Engineer: The target is a YafQ family toxin from a type II toxin-antitoxin system of Gammaproteobacteria, possibly one domain of it.

Target: MRRSCSRTSAYDVPAGRTHRFKKDVALARRRGKDLSKLRHILERLIAEEPLSDRHRDHPLIGDDVGRSECRVEPDWLLLYKLEGEDIIFERTGPHADLFR

Starting nanobody: QVQLQESGGGLVQPGGSLRLSCAASGSISDDDLVGWYRQAPGKQREPVAISISEDYIDYAEPVKGRFTISRDNAQNKVYLQMNSLKPEDTAVYYCWLWSSETGKVSWGQGTQVTVSS

A model of the two together, with the target as the first chain:
Amino acid sequence: MRRSCSRTSAYDVPAGRTHRFKKDVALARRRGKDLSKLRHILERLIAEEPLSDRHRDHPLIGDDVGRSECRVEPDWLLLYKLEGEDIIFERTGPHADLFR
Amino acid sequence: QVQLQESGGGLVQPGGSLRLSCAASGSISDDDLVGWYRQAPGKQREPVAISISEDYIDYAEPVKGRFTISRDNAQNKVYLQMNSLKPEDTAVYYCWLWSSETGKVSWGQGTQVTVSS
């Protein structure tokens, strides 16, 4: 039996995206961003608590349907997915890095 | 999914210290997020501390300078050292972990900390 059906249905994390989040965080730190702002959002999302309106948390449409976006700062975004009770932190960074 | 179990809670006088431990049933990766929340009687849960990596740690304002989160990935443990405890620190303390590999969030069952004379 091939492991492909096990790989497509048994894996909880889409290939490549969770590892990209770690790289994005490291880059934000190297760029001198205040990671406490990101921490605040991550903690609230993990605890399933609402974000304030200034973060403009919203689902995406079009080619990015299934994802949500919120603003850490005006040009510092967090992209994530909610899959049942799981949360996939996909990307974080300026708009130009995430949507180009 | 990783299972988490806290220990080290108890009754302590104001100004005292406690060290909470959180044992994970599986491996903790450097890429995992780990942290602590607390819930006092009649209040909503609130964040206490987070470790985004071994190099980046942050705290909620009420505990800065008094509490220290650490992790020992080799032993699959997360710790919260709590110093200079105050009655307002009385709460059930929960550890949590977000798996970078699966996206799953795990919560412990909690350990009671009571700060009272």

How does the nanobody sit?

Analyst: All structures and outcomes here are computed predictions, with no assay behind them. Numbering runs sequentially along each chain. CDR3 lies against the target's D86 to F89 strand, CDR2 and the framework cover its helical stretch from L35 to A47, and CDR1 reaches its K22 and F89.

Engineer: Mutations are always in the binder. What about D58→T + S100→D + G103→A? D58 forms a salt bridge with target R39, S100 grazes target T18, and G103 hydrogen-bonds backbone to backbone with target I87.

Analyst: The predicted effect is strongly negative, with no reliable pose. Losing the charge pair or crowding the strand could be responsible. The start remains the reference, the design to beat.

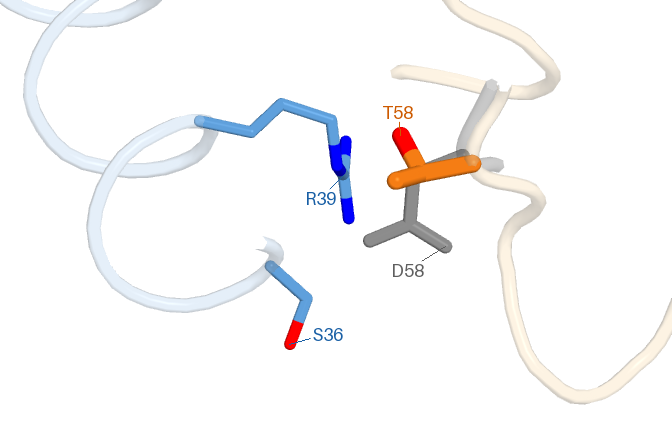
D58→T near target S36 and R39, with the old side chain gray, the new one orange and target residues blue. Throughout, dashed lines are the polar contacts of just the one model drawn; the text goes by what most predictions agree on, which may be fewer bonds.

Engineer: And Y56→F + Y59→N + E101→A? Y56 rests on target L35 and hydrogen-bonds to the backbone of target S36. Y59 skims target R39, and E101 has no lasting contact.

Analyst: The predicted effect is positive, making this the reference. F56 trades the hydrogen bond for contact with target R29, while N59 and A101 stay peripheral. Binder D30 gains a salt bridge to target K22, W98 reaches target I46, and S100 forms a backbone hydrogen bond with target T18. These may help, but no single mutation can take credit.

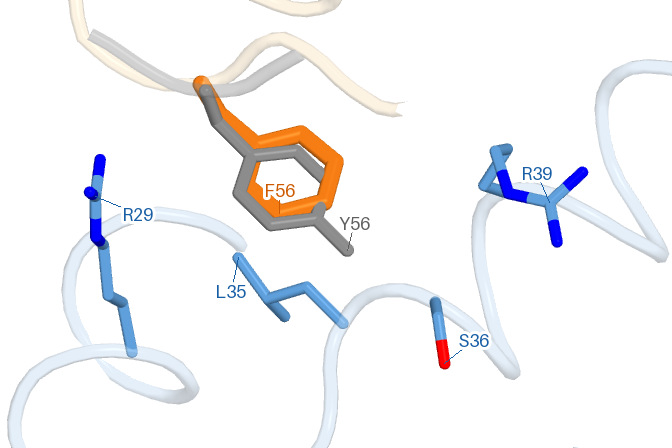
Y56→F beside target R29, L35, S36 and R39.

Engineer: What does L33→M do? This CDR1 leucine leans on target F89.

Analyst: It has a positive predicted effect and joins the reference, although binder D30 loses its salt bridge. M33 touches target L42 as well as F89, so the longer, flexible side chain probably fills this hydrophobic patch better.

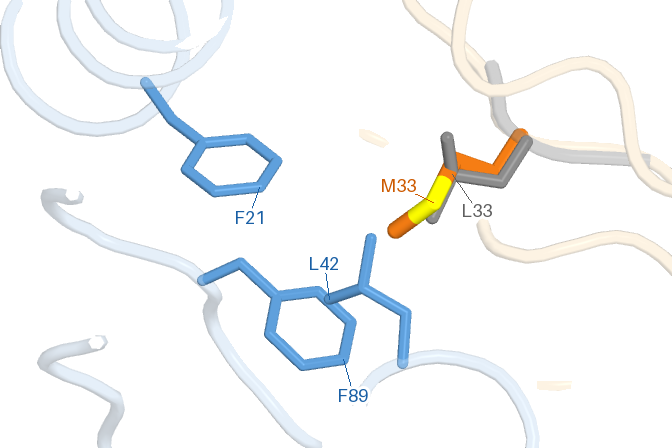
L33→M with target F21, L42 and F89.

Engineer: Take S53→N + F56→I + G103→L + K104→I. S53 brushes target K22, F56 lies against target R29 and L35, G103 bonds to target I87, and K104 pairs with target D86.

Analyst: The prediction is sharply negative. N53 loses contact, I56 keeps the same partners, and L103 retains the backbone bond while touching target D86 and I88. I104 cannot form the salt bridge, one plausible cost.

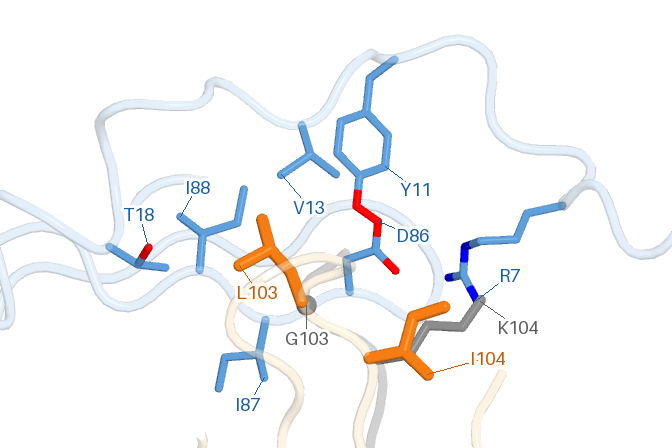
G103→L + K104→I near target D86, I87 and I88.

Engineer: How about D31→L + D55→Y + F56→I? D31 has a salt bridge to target K22, D55 lightly touches target K22 and R29, and F56 meets target R29 and L35.

Analyst: The predicted effect is negative. L31 contacts target H19 and K22, Y55 makes a backbone hydrogen bond with target R29, and I56 shifts to target V25 and A26. These contacts may not repay the lost charge pair and aromatic ring.

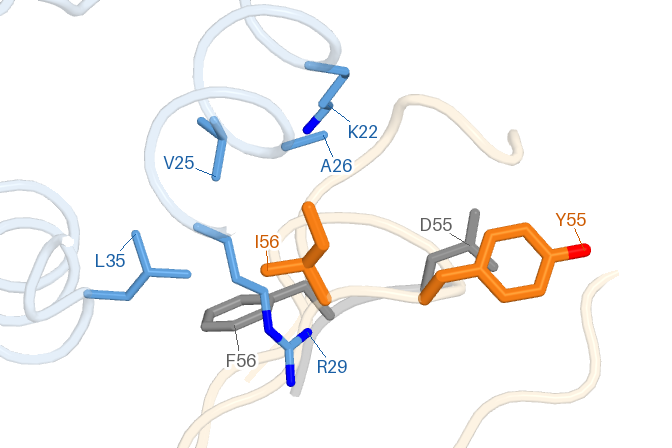
F56→I + D55→Y near target V25, A26, R29 and L35.

Engineer: Consider D30→Q + I50→R + W98→H + G103→K. D30 grazes target K22, and I50 sits against target R39 and E43. W98 covers target T18, I46 and F89 and, like G103, hydrogen-bonds to the target's I87 backbone.

Analyst: The predicted effect is large and negative, and no dependable pose emerges. Histidine offers less hydrophobic surface than tryptophan, and R50 might repel target R39.

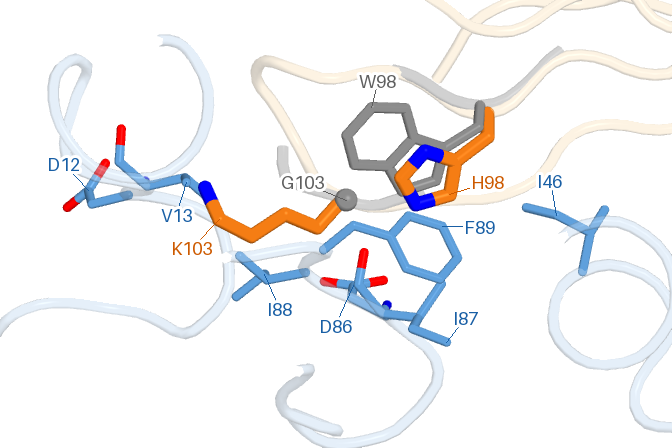
W98→H + G103→K overlaid on the reference pose, near target I46, I87 and F89.

Engineer: And I50→R + D58→W + W98→F + G103→N? I50 and D58 both meet target R39, while W98 and G103 hold the target's strand.

Analyst: It is heavily negative in the prediction, with the placement unresolved. F98 lacks tryptophan's hydrogen-bond donor and W58 cannot form a salt bridge, so both regions may suffer.

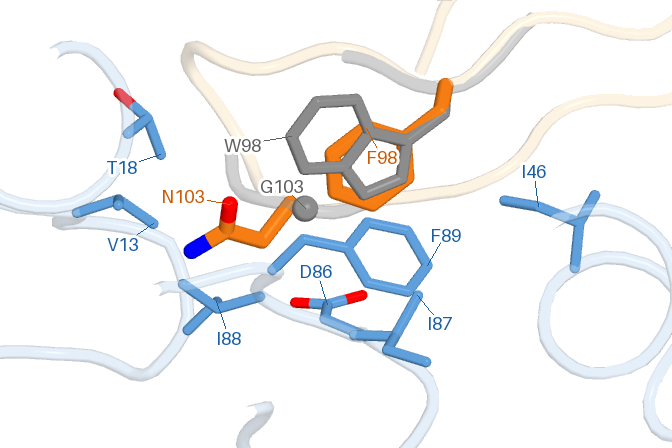
W98→F + G103→N overlaid on the reference pose, near target T18, I87 and F89.

Engineer: What of I50→A + F56→Y + I57→T + T102→S? I50 contacts target R39 and E43, F56 contacts target R29 and L35, I57 has no steady partner, and T102 skims target D86.

Analyst: The predicted effect is positive, and this becomes the reference. A50 keeps both partners, Y56 regains its bond to target S36, and T57 and S102 contribute little contact. Binder I52 now reaches target R39, though Y37 loses its bond to the target's E43 backbone. Alanine may let the helix settle closer, but that mutation isn't isolated.

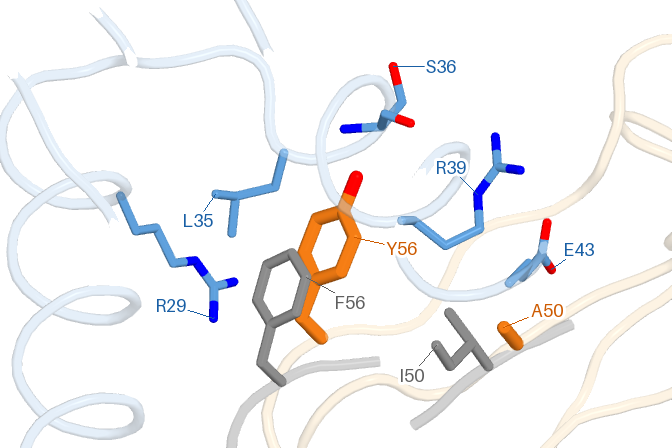
F56→Y + I50→A with target L35, S36, R39 and E43.

Engineer: Then A50→V + G103→V + V105→G? A50 faces target R39 and E43, G103 bonds to target I87, and V105 rests on target I46.

Analyst: A strongly negative effect is predicted, without a trustworthy pose. A branched residue at 103 may distort the strand pairing, and G105 has no side chain to cover target I46.

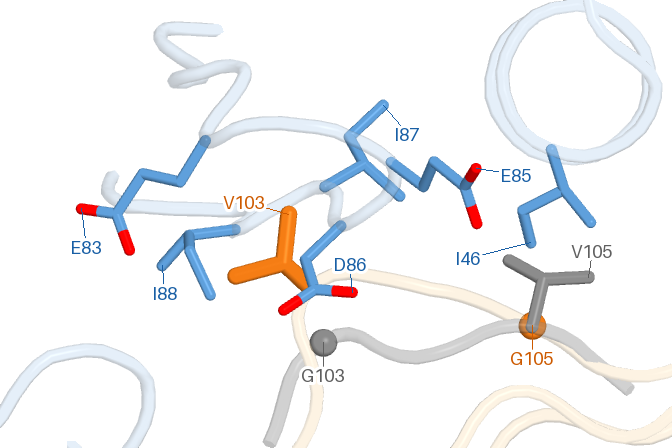
G103→V + V105→G overlaid on the reference pose, near target I46 and I87.

Engineer: How does I52→P + D58→G + N59→Y fare? I52 touches target R39 and L42, D58 touches target S36 and pairs with R39, and N59 brushes that arginine.

Analyst: The predicted effect is very negative, and the pose is uncertain. Proline could bend CDR2, and glycine removes the charge pair. Y59 is less suspect, since the start has it.

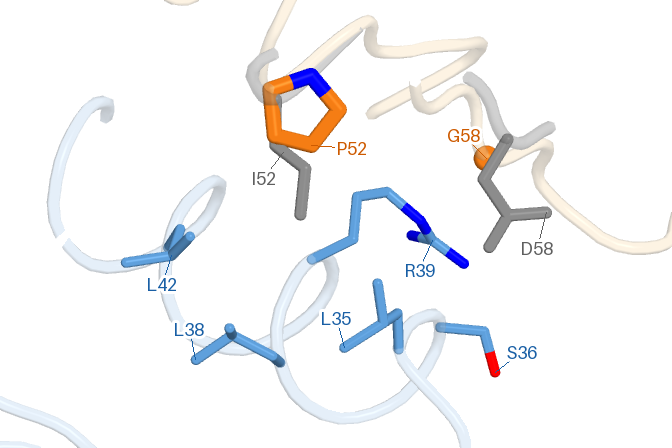
I52→P + D58→G overlaid on the reference pose, near target S36, R39 and L42.

Engineer: Take M33→I + Y56→I + N59→Y + S102→T. M33 now reaches target F21, L42 and F89, and Y56 holds target L35 and S36. N59 and S102 touch only lightly.

Analyst: This comes out strongly negative in the prediction. I33 keeps only target F89, and I56 meets target R29 and L35 without the hydrogen bond. Y59 and T102 remain marginal. Binder I52 loses target L42, and Y37 loses target E49. Poorer filling of the hydrophobic patch is a likely contributor.

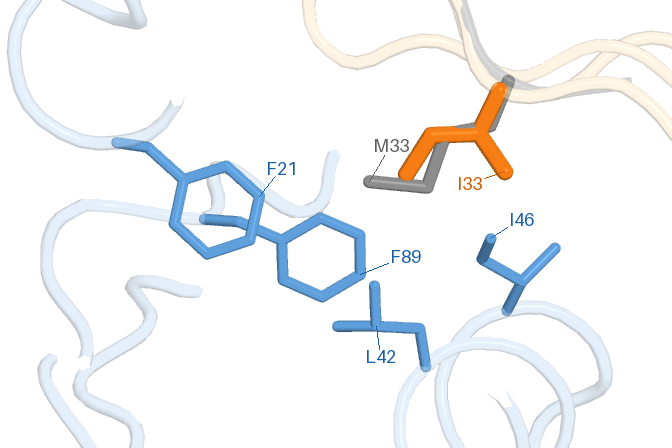
M33→I with target F21, L42, I46 and F89.

Engineer: And A50→Q + Y56→P + V105→I? A50 lies against target R39 and E43, Y56 against target L35 and S36, and V105 against target I46.

Analyst: The predicted effect is severely negative, leaving no credible pose. Proline removes the ring and may reshape CDR2. Size alone is an unlikely explanation at 50, where isoleucine fits earlier designs.

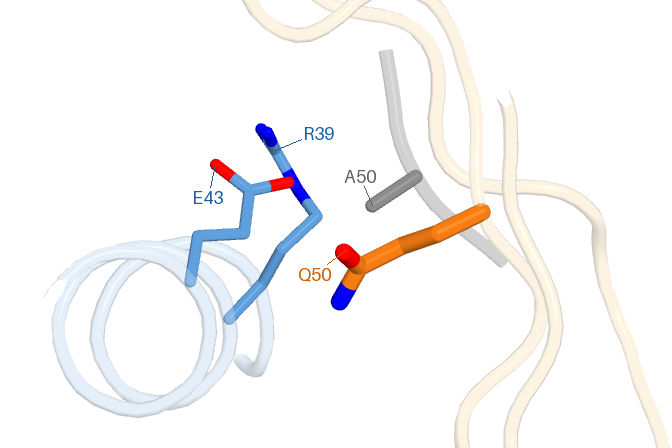
A50→Q beside target R39 and E43.

Engineer: What about S102→G? The serine just skims target D86 and I88.

Analyst: The predicted effect is neutral, so the reference stands. Glycine skims the same residues, suggesting the hydroxyl adds little.

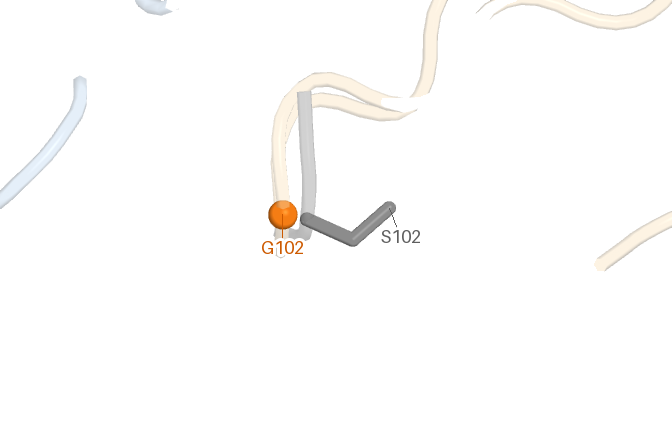
S102→G, with no target residue near enough to draw.

Engineer: And S100→Y? S100 has a backbone hydrogen bond with target T18.

Analyst: The prediction is essentially unchanged, and serine stays. Y100 lies against target T18, F21 and K22 and hydrogen-bonds to the backbones of T18 and K22. The contacts don't explain why this brings no gain.

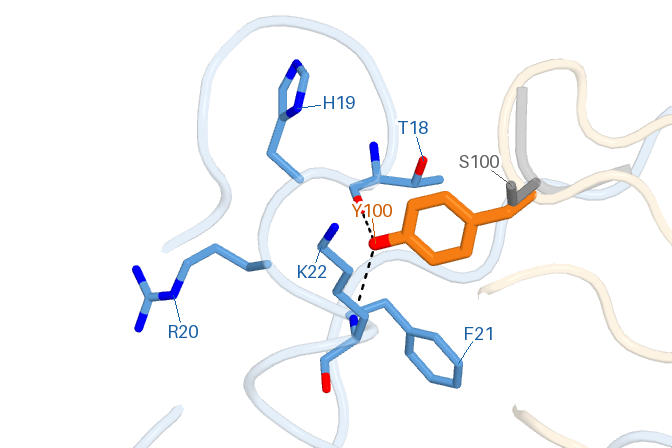
S100→Y near target T18, F21 and K22.

Engineer: Consider D55→W + S100→T + S102→I. D55 and S100 make backbone hydrogen bonds with target R29 and T18 respectively, and S102 grazes target D86 and I88.

Analyst: The effect is predicted to be strongly negative. W55 spreads over target V25, A26, R29 and L35 but loses the hydrogen bond. T100 keeps its bond, and I102 only brushes target V13. Tryptophan's bulk might disturb CDR2, though the cause is unclear.

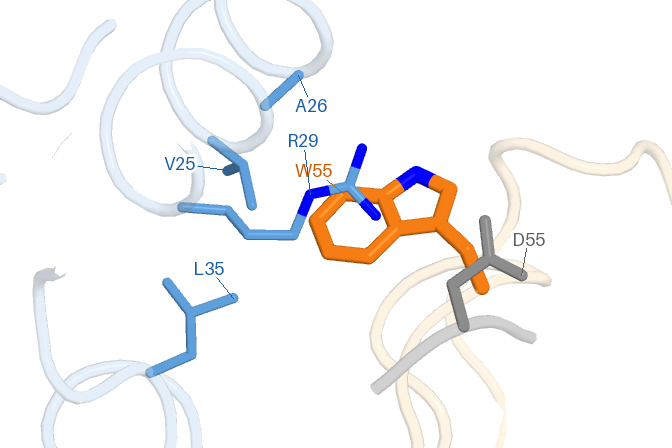
D55→W with target V25, A26, R29 and L35.

Engineer: How about D58→K + S100→G + V105→A? D58 pairs with target R39, S100 bonds to target T18, and V105 covers target I46.

Analyst: The predicted effect is deeply negative, with no settled pose. Lysine would put like charges together at target R39, and alanine would cover less of target I46.

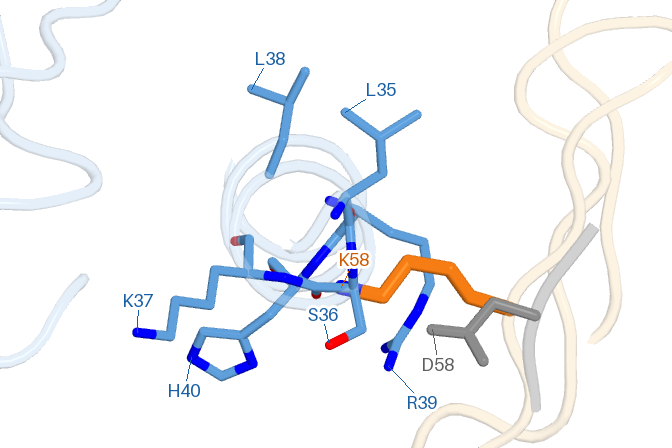
D58→K overlaid on the reference pose, near target S36 and R39.

Engineer: What does K104→R do? The lysine forms a salt bridge with target D86.

Analyst: Its predicted effect is neutral, so lysine remains. R104 keeps the bridge and lies against that aspartate, while binder K64 comes near the like-charged target R39. Either positive residue appears to serve at 104.

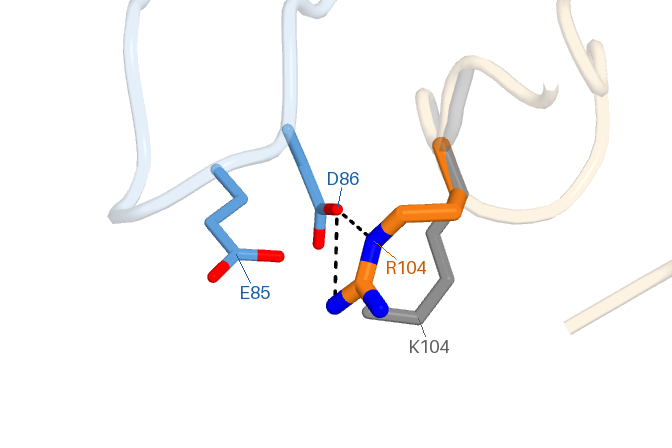
K104→R beside target E85 and D86.

Engineer: And Y56→R + S100→L + S102→D? Y56 holds target L35 and S36, S100 bonds to target T18, and S102 brushes target D86 and I88.

Analyst: A large negative effect is predicted, and the nanobody cannot be placed reliably. R56 could repel target R29, and D102 could repel target D86.

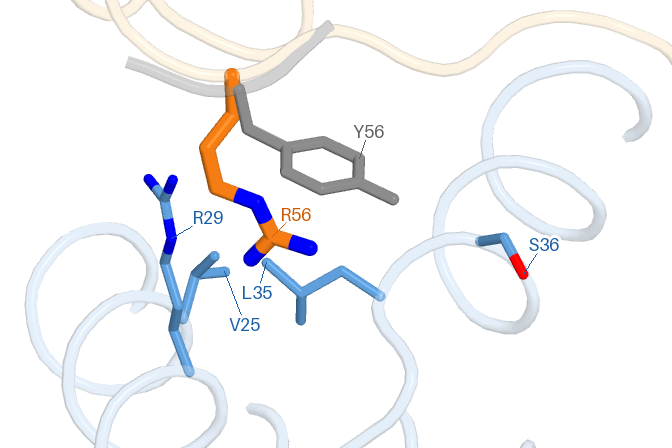
Y56→R overlaid on the reference pose, near target R29, L35 and S36.

Engineer: Which design is best overall?

Analyst: The one carrying L33→M + I50→A + I57→T + Y59→N + E101→A + T102→S, with Y56 restored. Its predicted effect relative to the start is strongly positive, and its modelled interface is confident.

Final sequence: QVQLQESGGGLVQPGGSLRLSCAASGSISDDDMVGWYRQAPGKQREPVAASISEDYTDNAEPVKGRFTISRDNAQNKVYLQMNSLKPEDTAVYYCWLWSSASGKVSWGQGTQVTVSS

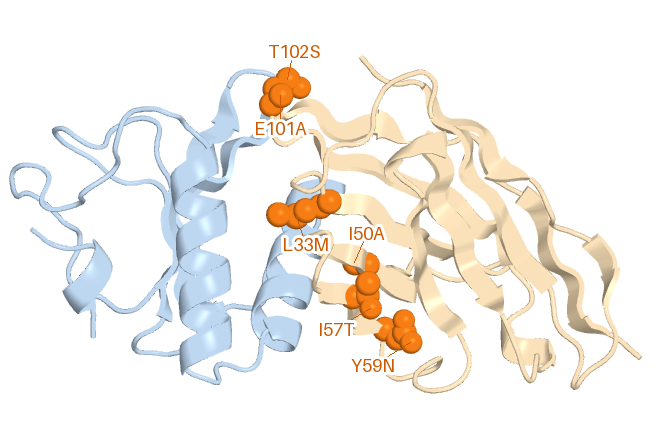
The final complex, with the target pale blue, the binder pale orange and side chains that differ from the start as orange spheres.

Engineer: What does this target want from a binder?

Analyst: The predictions favor hydrophobic cover for its F21, L42, I46 and F89, supplied by binder M33, I52, W96, W98 and V105. Methionine at 33 has the clearest support, since it helps on its own. They also favor complementary charges: binder D31 for target K22, D58 for target R39, and lysine or arginine at 104 for target D86. Framework Y37 and R45 add polar contacts with target E49.

The best designs have an aromatic ring at binder position 56, alanine or isoleucine at 50, and glycine at 103 against the target's strand. Every design replacing D58, W98, G103 or V105 fares far worse, though always with other mutations present. The predictions argue against like charges facing each other, proline at 52 or 56, and giving up salt bridges for hydrophobic bulk. Extra contact alone, as at 100, need not improve predicted binding.